Client: The target is Tropinone reductase-like 3, from Mesangiospermae, the group that holds most flowering plants. The chain may be only one domain of the protein. Its sequence is: MYQMHNRGRIWLTRPFRKLDVIVSNAAVNPTVATILETKEQTLDKLWDINVKAAILLLQDAAPYLQKGSSVVIISSIAAYRPPASMGMYGVTKTALLGLTKALAAEMAPNTRVNCVAPSFVPTHFAKFITGDANLRREFEAKTLLSRLGTTQDMAAATAYLASDDAAYVTRETLVVAGGMQSRL
The starting binder is a nanobody of 126 residues: QVQLVESGGGPVEAGGSLRLSCAASGRTESIKVMAWFRQAPGKEREFLSVLIWALDLPSIADSVKGRFTMSRDPAKITVYLQMNGLKPEDTAVYYCAAITSDNLENPGDPSRYDDWGQGTQVTVSS

Co-folded model of the target and the binder:
Amino acid sequence: MYQMHNRGRIWLTRPFRKLDVIVSNAAVNPTVATILETKEQTLDKLWDINVKAAILLLQDAAPYLQKGSSVVIISSIAAYRPPASMGMYGVTKTALLGLTKALAAEMAPNTRVNCVAPSFVPTHFAKFITGDANLRREFEAKTLLSRLGTTQDMAAATAYLASDDAAYVTRETLVVAGGMQSRL
Amino acid sequence: QVQLVESGGGPVEAGGSLRLSCAASGRTESIKVMAWFRQAPGKEREFLSVLIWALDLPSIADSVKGRFTMSRDPAKITVYLQMNGLKPEDTAVYYCAAITSDNLENPGDPSRYDDWGQGTQVTVSS
């Protein structure tokens, strides 16, 4: 059974309850502005949506997290390589890496906390890229696996981190980018 | 709402080059895509190129591939169309367009674009 939260998504397992939480911020559109010219309203909105909302969601979920639970925070490869003219978006995604580390320490040993950093294009861009053969080829050329990432690629990585197969994994970020350059 | 201003058009001889600019202003934080189109006399608006801003992902239409390239200056929120090897059939009004909504489908369809520049005339003489 799934419980939808207006700032993200919460997944609840029903029988013999073991609550796992997946925090997704993929709904936030990137903004185009240099950091030095970003208006205060835009700074506030990016921070509220990308960072504060994730924290508030986890505060709401924390009382229901039982021993052996797992939290997966969704960031972006932009956390490692902020896009030009979208630096502030990248800063907010970097903040989620820090949040992962801090919460992993705070919630141990009861709850593991990890992050997925995708290059997968959010659904609203995916149709645009797949609708144009030239855009598709250009994007695929940026990956070692020569293909667009899918929602199934992200779901599989998230499921692994949420599962008992990842029982010794906490405070980590898994880049799911088909080999697209992210860490320097 | 985004304001788009094209510049750099004008007369040019066949075989010559021009570089068009399109500067964006206003609510530029909402820009997702920028594109170039052109419209020759008596013809429908033709898609030339598109750039997905978040991904720095450009694409050029097959009809002008090899002669035209699209680029940007992210500090100025400006896109460029470099046009080389110009031919008389390239004579047209060239338009810059932007998508600022979540309606991101079919980059070649002019109806998907929310904001348009006024256009700049390119005239290629023989």

Consultant: Both chains are numbered sequentially as shown, so the nanobody numbers follow no antibody scheme. Everything here, structures and outcomes alike, is computed; nothing is measured at the bench.

Client: What does the site look like?

Consultant: It is mostly a helical stretch of the target, H124 to K142, flanked by loops around P30 to V32 and P83 to M86. Its greasy face is made of the target's F125, F128, I129, L135 and F139, with D132, N134 and E138 as polar neighbors. In the starting model, the binder's V50, I52, L57 and L104 cover the greasy face. Binder S59 hydrogen-bonds to the target's D132, and binder E29 and I31 lie along the target's T31 and V32.

Client: Take V50E + S59L + L104F as the first mutant. In the parent, binder V50 packs on the target's F128 and L135, S59 bonds to D132 and sits on N134 and L135, and L104 covers H124, F125 and F128.

Consultant: This mutant ranks worse, so the parent stays. The model finds no dependable placement for any of the three new side chains. A likely contributor is E50, which puts a charge against greasy F128 and L135, but the three substitutions can't be separated.

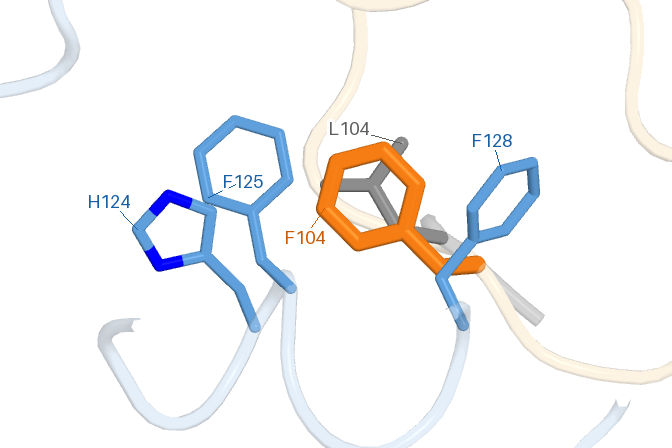
L104F, laid onto the earlier design's pose, with the target's H124, F125 and F128; the old side chain is gray, the new one orange and the target blue. Dashes in these pictures mark polar contacts in a single prediction; the discussion ignores those that don't recur across predictions.

Client: Next is E105R alone. Binder E105 forms a salt bridge with the target's K127.

Consultant: Predicted affinity is essentially unchanged, and the parent is kept. R105 only grazes the target's F128, and the salt bridge is gone. Contacts by binder E29, W53 and L55 also thin out. Since the ranking hardly moves, the salt bridge probably contributes little to the prediction.

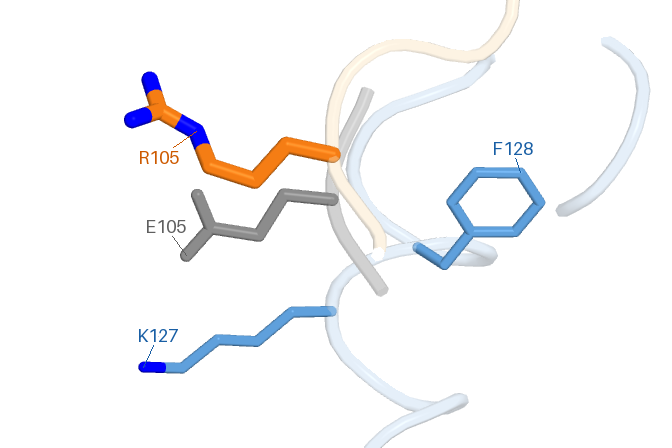
E105R on the binder, with the target's K127 and F128.

Client: And S59T? Binder S59 hydrogen-bonds to the target's D132 and packs against N134 and L135.

Consultant: The S59T mutant is predicted to bind more weakly, and the parent remains. T59 has no reliable position in the model. Threonine keeps the hydroxyl and adds a methyl, so the probable problem is bulk rather than lost polarity.

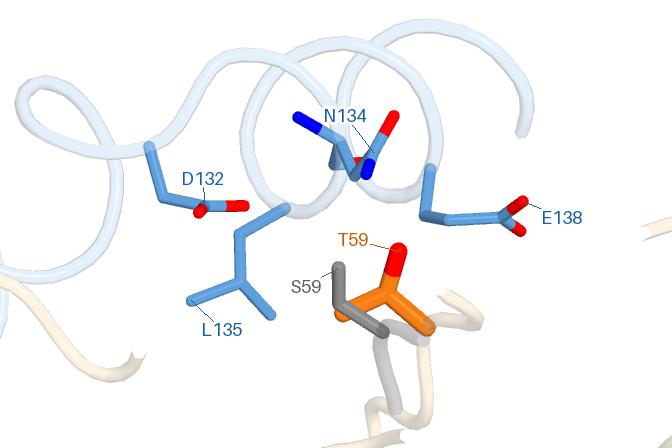
S59T on the binder, with the target's D132, N134, L135 and E138.

Client: What about V50I, with binder V50 resting on the target's F128 and L135?

Consultant: It is computed to be strongly unfavorable, so V50 stays. The model can't place I50 with confidence. Isoleucine is just as greasy as valine but slightly larger, which suggests there is little spare room here.

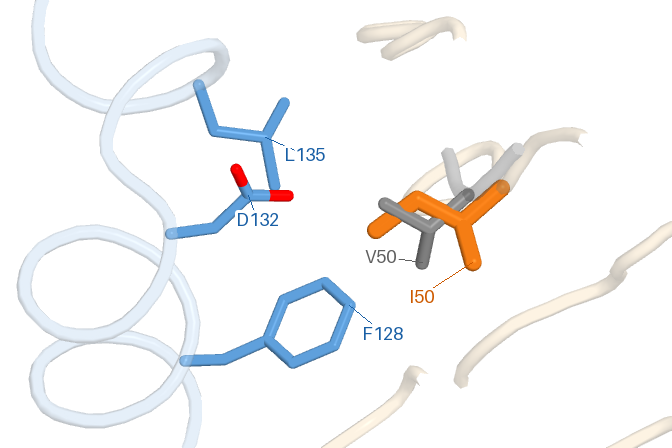
V50I on the binder, with the target's F128, D132 and L135.

Client: Now A54Y + E105L + N106F. Binder A54 packs on the target's P30 and M86, E105 pairs with K127, and N106 just brushes F128.

Consultant: This mutant ranks far worse, and none of it is kept. All three new side chains lack a trustworthy pose. Tyrosine is much bulkier than alanine, so crowding at 54 is one possibility, but the mutant can't say which substitution does the harm.

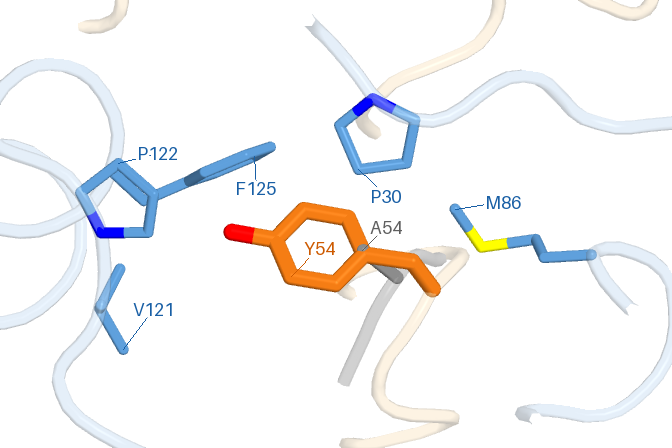
A54Y, laid onto the earlier design's pose, with the target's P30, M86, V121, P122 and F125.

Client: Back to position 50, with V50K. The old valine covers the target's F128 and L135.

Consultant: Predicted affinity decreases, and the parent holds. K50 has no settled position. A long, charged side chain is probably a poor match for the greasy surface that valine covers.

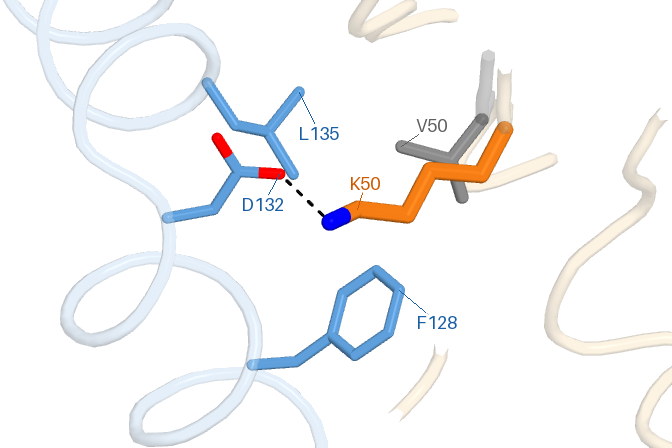
V50K on the binder, with the target's F128, D132 and L135.

Client: Next, I31A. Binder I31 packs on the target's V32.

Consultant: There is no real change in the ranking, so the parent is retained. The smaller A31 just skims V32. Nearby, the backbone of binder P74 gains a hydrogen bond to the target's S85, while binder W53 loses its own to the same residue. Those shifts may roughly cancel.

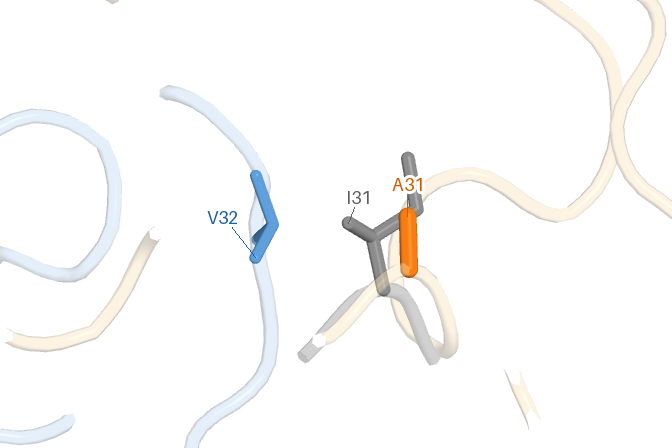
I31A on the binder, with the target's V32.

Client: Then P58A. Binder P58 makes only slight contact with the target's L135 and E138.

Consultant: This one ranks better and is carried forward, so A58 is now part of the parent. A58 makes the same slight contacts with L135 and E138, so the contacts don't explain the gain.

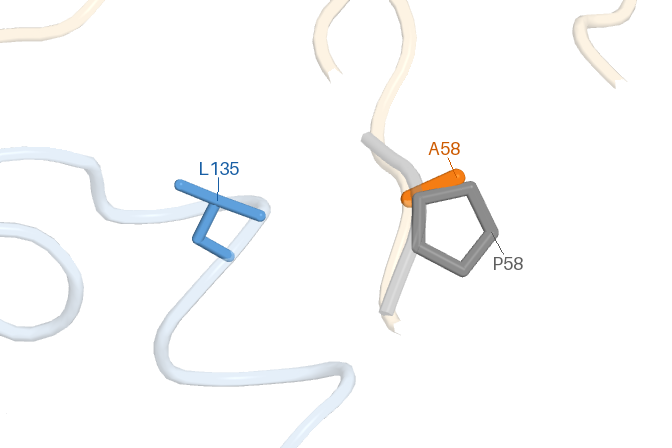
P58A on the binder, with the target's L135.

Client: On that parent, K32V + V50Y + A58R. Binder K32 packs on the target's N29 and F125, V50 on F128 and L135, and A58 lightly touches L135 and E138.

Consultant: The mutant is predicted to bind more weakly and is dropped, despite some attractive new contacts. Y50 keeps F128 and L135 and adds a hydrogen bond to the target's D132. R58 forms a salt bridge with E138, and its backbone hydrogen-bonds to the same residue. V32 keeps only F125. Meanwhile, binder V33, I52 and L55 lose greasy contacts with F128, I129 and F139 respectively, which may outweigh the polar gains.

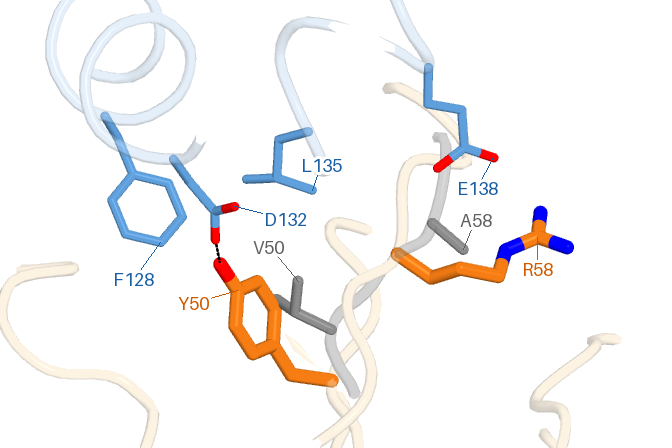
V50Y and A58R on the binder, with the target's F128, D132, L135 and E138.

Client: Consider E29P + S59N + P107A. Binder E29 packs on the target's T31 and shares a backbone-to-backbone hydrogen bond with V32. S59 has its bond to D132, and P107 packs on F128, D132 and L135.

Consultant: It ranks far worse, and the parent is unchanged. None of the new residues is placed with confidence. Proline lacks the backbone NH of other residues, so P29 may disturb the pairing with V32, though the other two substitutions could matter as much.

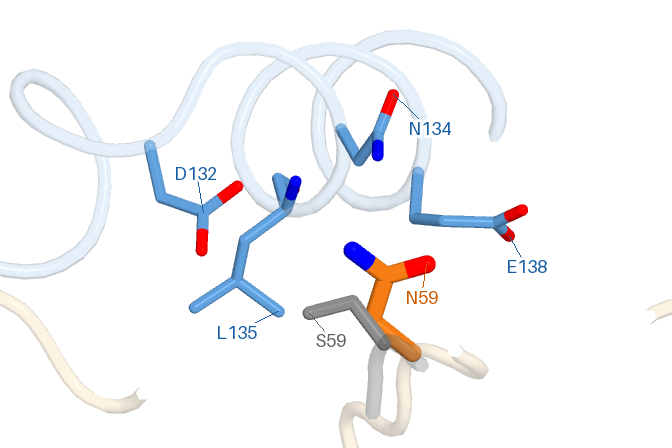
S59N on the binder, with the target's D132, N134, L135 and E138.

Client: Position 31 again, this time I31L. In the current parent, binder I31 only lightly touches the target's V32.

Consultant: Predicted affinity increases, and L31 joins A58 in the parent. L31 now packs on V32, although binder P74 gives up its packing on the target's S85. Firmer greasy contact with V32 is the likely benefit.

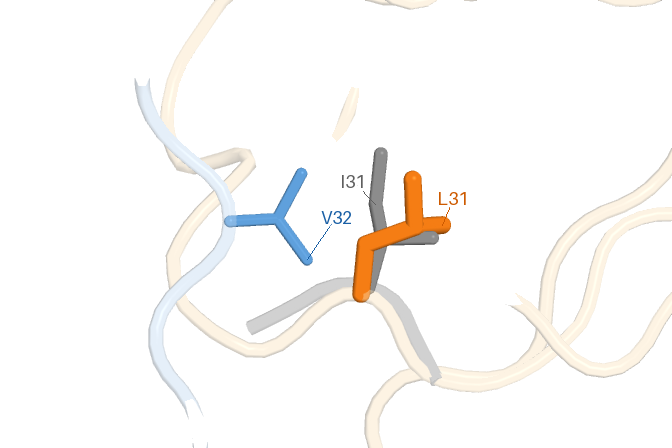
I31L on the binder, with the target's V32.

Client: Now D102V + L104Y + P107S. Binder D102 scarcely meets the target's H124, L104 covers H124, F125 and F128, and P107 packs on F128 and D132.

Consultant: This is computed to be highly unfavorable, and the parent stands. Yet V102 now packs on H124, Y104 keeps all three of leucine's contacts, and S107 stays on F128 while hydrogen-bonding to D132. The contacts don't account for the drop, a reminder that a fuller contact list doesn't guarantee a better ranking.

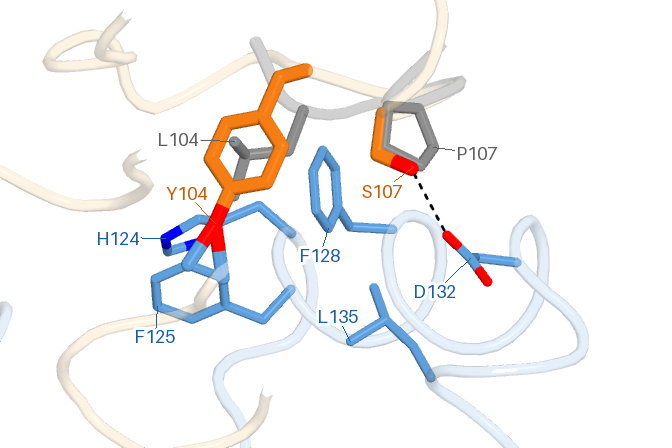
L104Y and P107S on the binder, with the target's H124, F125, F128, D132 and L135.

Client: How does I52M + L55T + L57F do? Binder I52 packs on the target's F125, F128, I129 and L135, and L55 on F139. L57 spans I129, L135, E138, F139 and K142.

Consultant: The mutant ranks far worse, so all three old residues stay. The model is unsure where any of the replacements sit. M52 and F57 are still greasy, so shape may matter here as well as greasiness, but the substitutions can't be told apart.

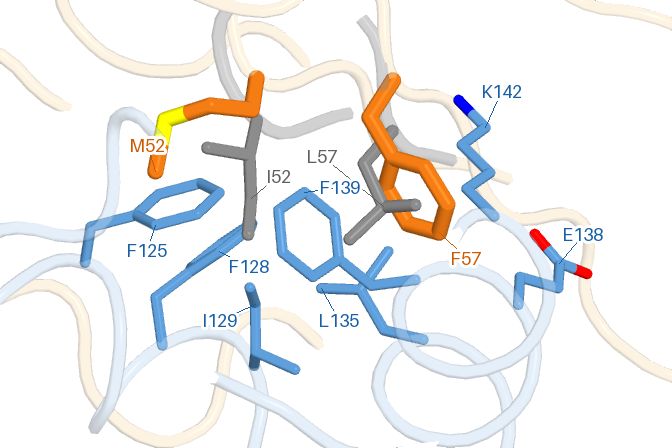
L57F and I52M on the binder, with the target's F125, F128, I129, L135, E138, F139 and K142.

Client: And E105R, retried on the current parent? Here binder E105 only grazes the target's F128, with no salt bridge to K127.

Consultant: The ranking again barely moves, and E105 is kept. R105 makes the same glancing contact with F128. With so little contact either way, the charge at this position seems to matter little.

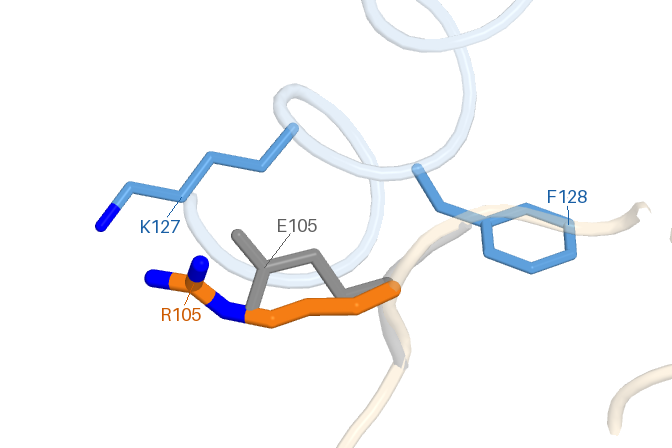
E105R on the binder in the updated parent, with the target's K127 and F128.

Client: Next is S30D + N106Y + R112G. Binder S30 and R112 have no lasting contact with the target, and N106 just meets F128.

Consultant: This mutant is predicted to bind more tightly, and all three substitutions enter the parent. Y106 packs on the target's G131, while D30 and G112 still make no steady contact. The new tyrosine contact may help, but no mutant tests it alone, so the credit stays shared.

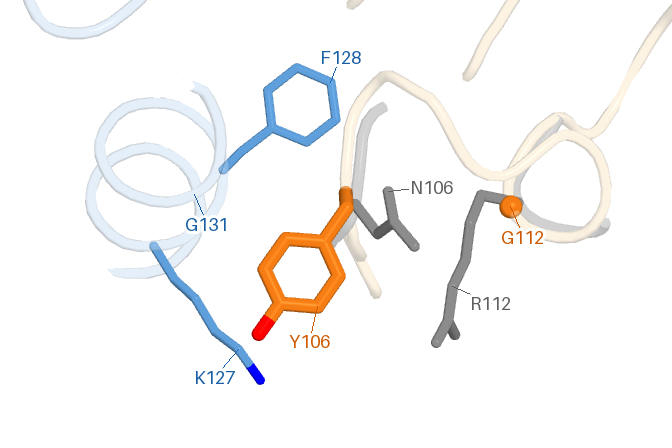
N106Y and R112G on the binder, with the target's K127, F128 and G131.

Client: What of L57E? Binder L57 still covers the target's I129, L135, E138, F139 and K142.

Consultant: It ranks far worse, and L57 remains. E57 has no dependable pose. Glutamate brings a negative charge to a greasy patch beside the target's E138, also negative, which probably explains the loss.

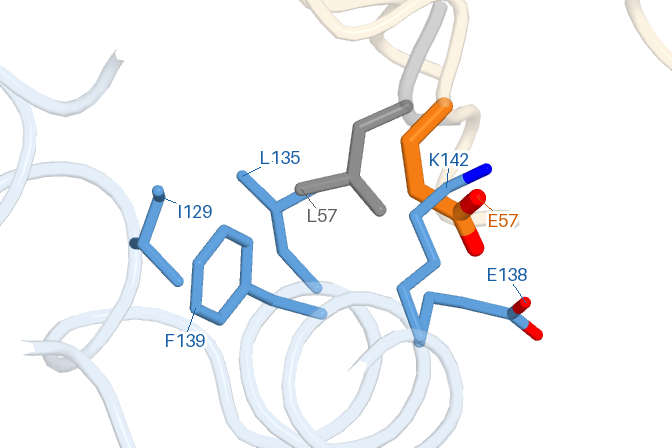
L57E, laid onto the earlier design's pose, with the target's I129, L135, E138, F139 and K142.

Client: Then V50T + I52Y + L57V, three binder residues that together cover the target's F125, F128, I129, L135 and F139, with L57 also reaching E138 and K142.

Consultant: Predicted affinity decreases, and the parent is kept. T50 holds L135 but loses F128. Y52 keeps F125 and gains F139, but leaves F128, I129 and L135. V57 keeps E138, F139 and K142 only, and binder L104 loses H124. Thinner greasy cover over the middle of the helix is the likely cause, with the blame shared.

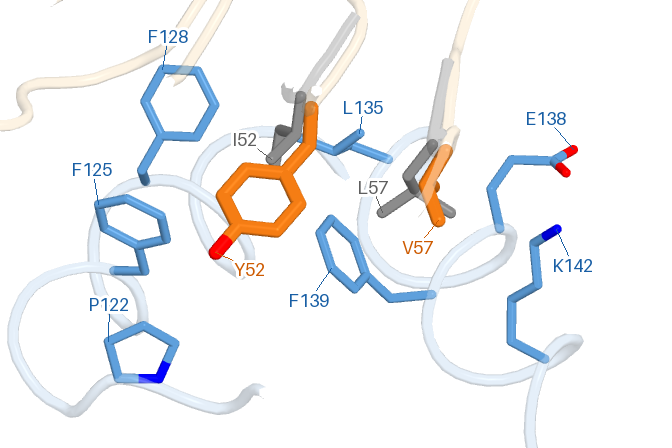
L57V and I52Y on the binder, with the target's P122, F125, F128, L135, E138, F139 and K142.

Client: So which design comes out on top?

Consultant: The best is the current parent, carrying S30D, I31L, P58A, N106Y and R112G. It ranks far better than the start, and its modelled interface is held with moderate confidence. Its sequence is: QVQLVESGGGPVEAGGSLRLSCAASGRTEDLKVMAWFRQAPGKEREFLSVLIWALDLASIADSVKGRFTMSRDPAKITVYLQMNGLKPEDTAVYYCAAITSDNLEYPGDPSGYDDWGQGTQVTVSS

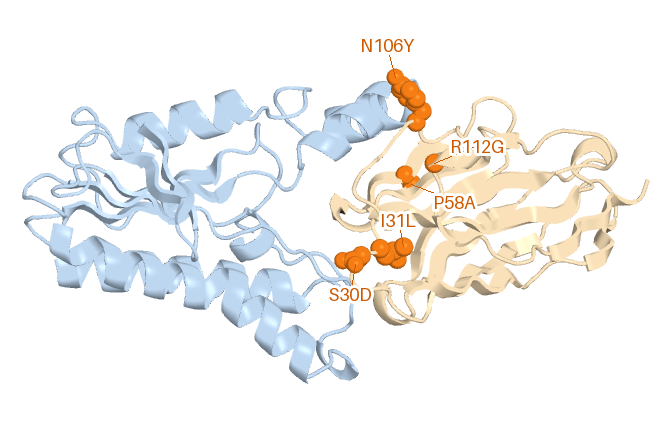
The whole final complex, with the target pale blue, the binder pale orange and the side chains that differ from the start shown as orange spheres.

Client: What does this target want from a binder?

Consultant: The predictions favor a compact, greasy center. Binder V50, I52, L57 and L104 cover the target's F125, F128, I129 and L135. At 50, valine outranks isoleucine and lysine in single tests, and mutants carrying glutamate, tyrosine or threonine there also fall. At 57, leucine is favored and glutamate is clearly poor; phenylalanine and valine appear only in losing combinations. The same doubt covers changes at 52 and 104.

Beside that center, the predictions favor a small polar residue at 59. Serine bonds to the target's D132, and even threonine ranks worse. At the edge, a greasy leucine at 31 suits the target's V32, and alanine is preferred to proline at 58 for reasons the contacts don't show. Tyrosine at 106 is promising but unproven alone.

Avoid charge or added bulk at 50 and negative charge at 57, and don't count on a salt bridge from 105 to the target's K127. Above all, don't trade greasy cover for extra polar bonds on the strength of a contact list. Whether any of these designs really binds is still unknown.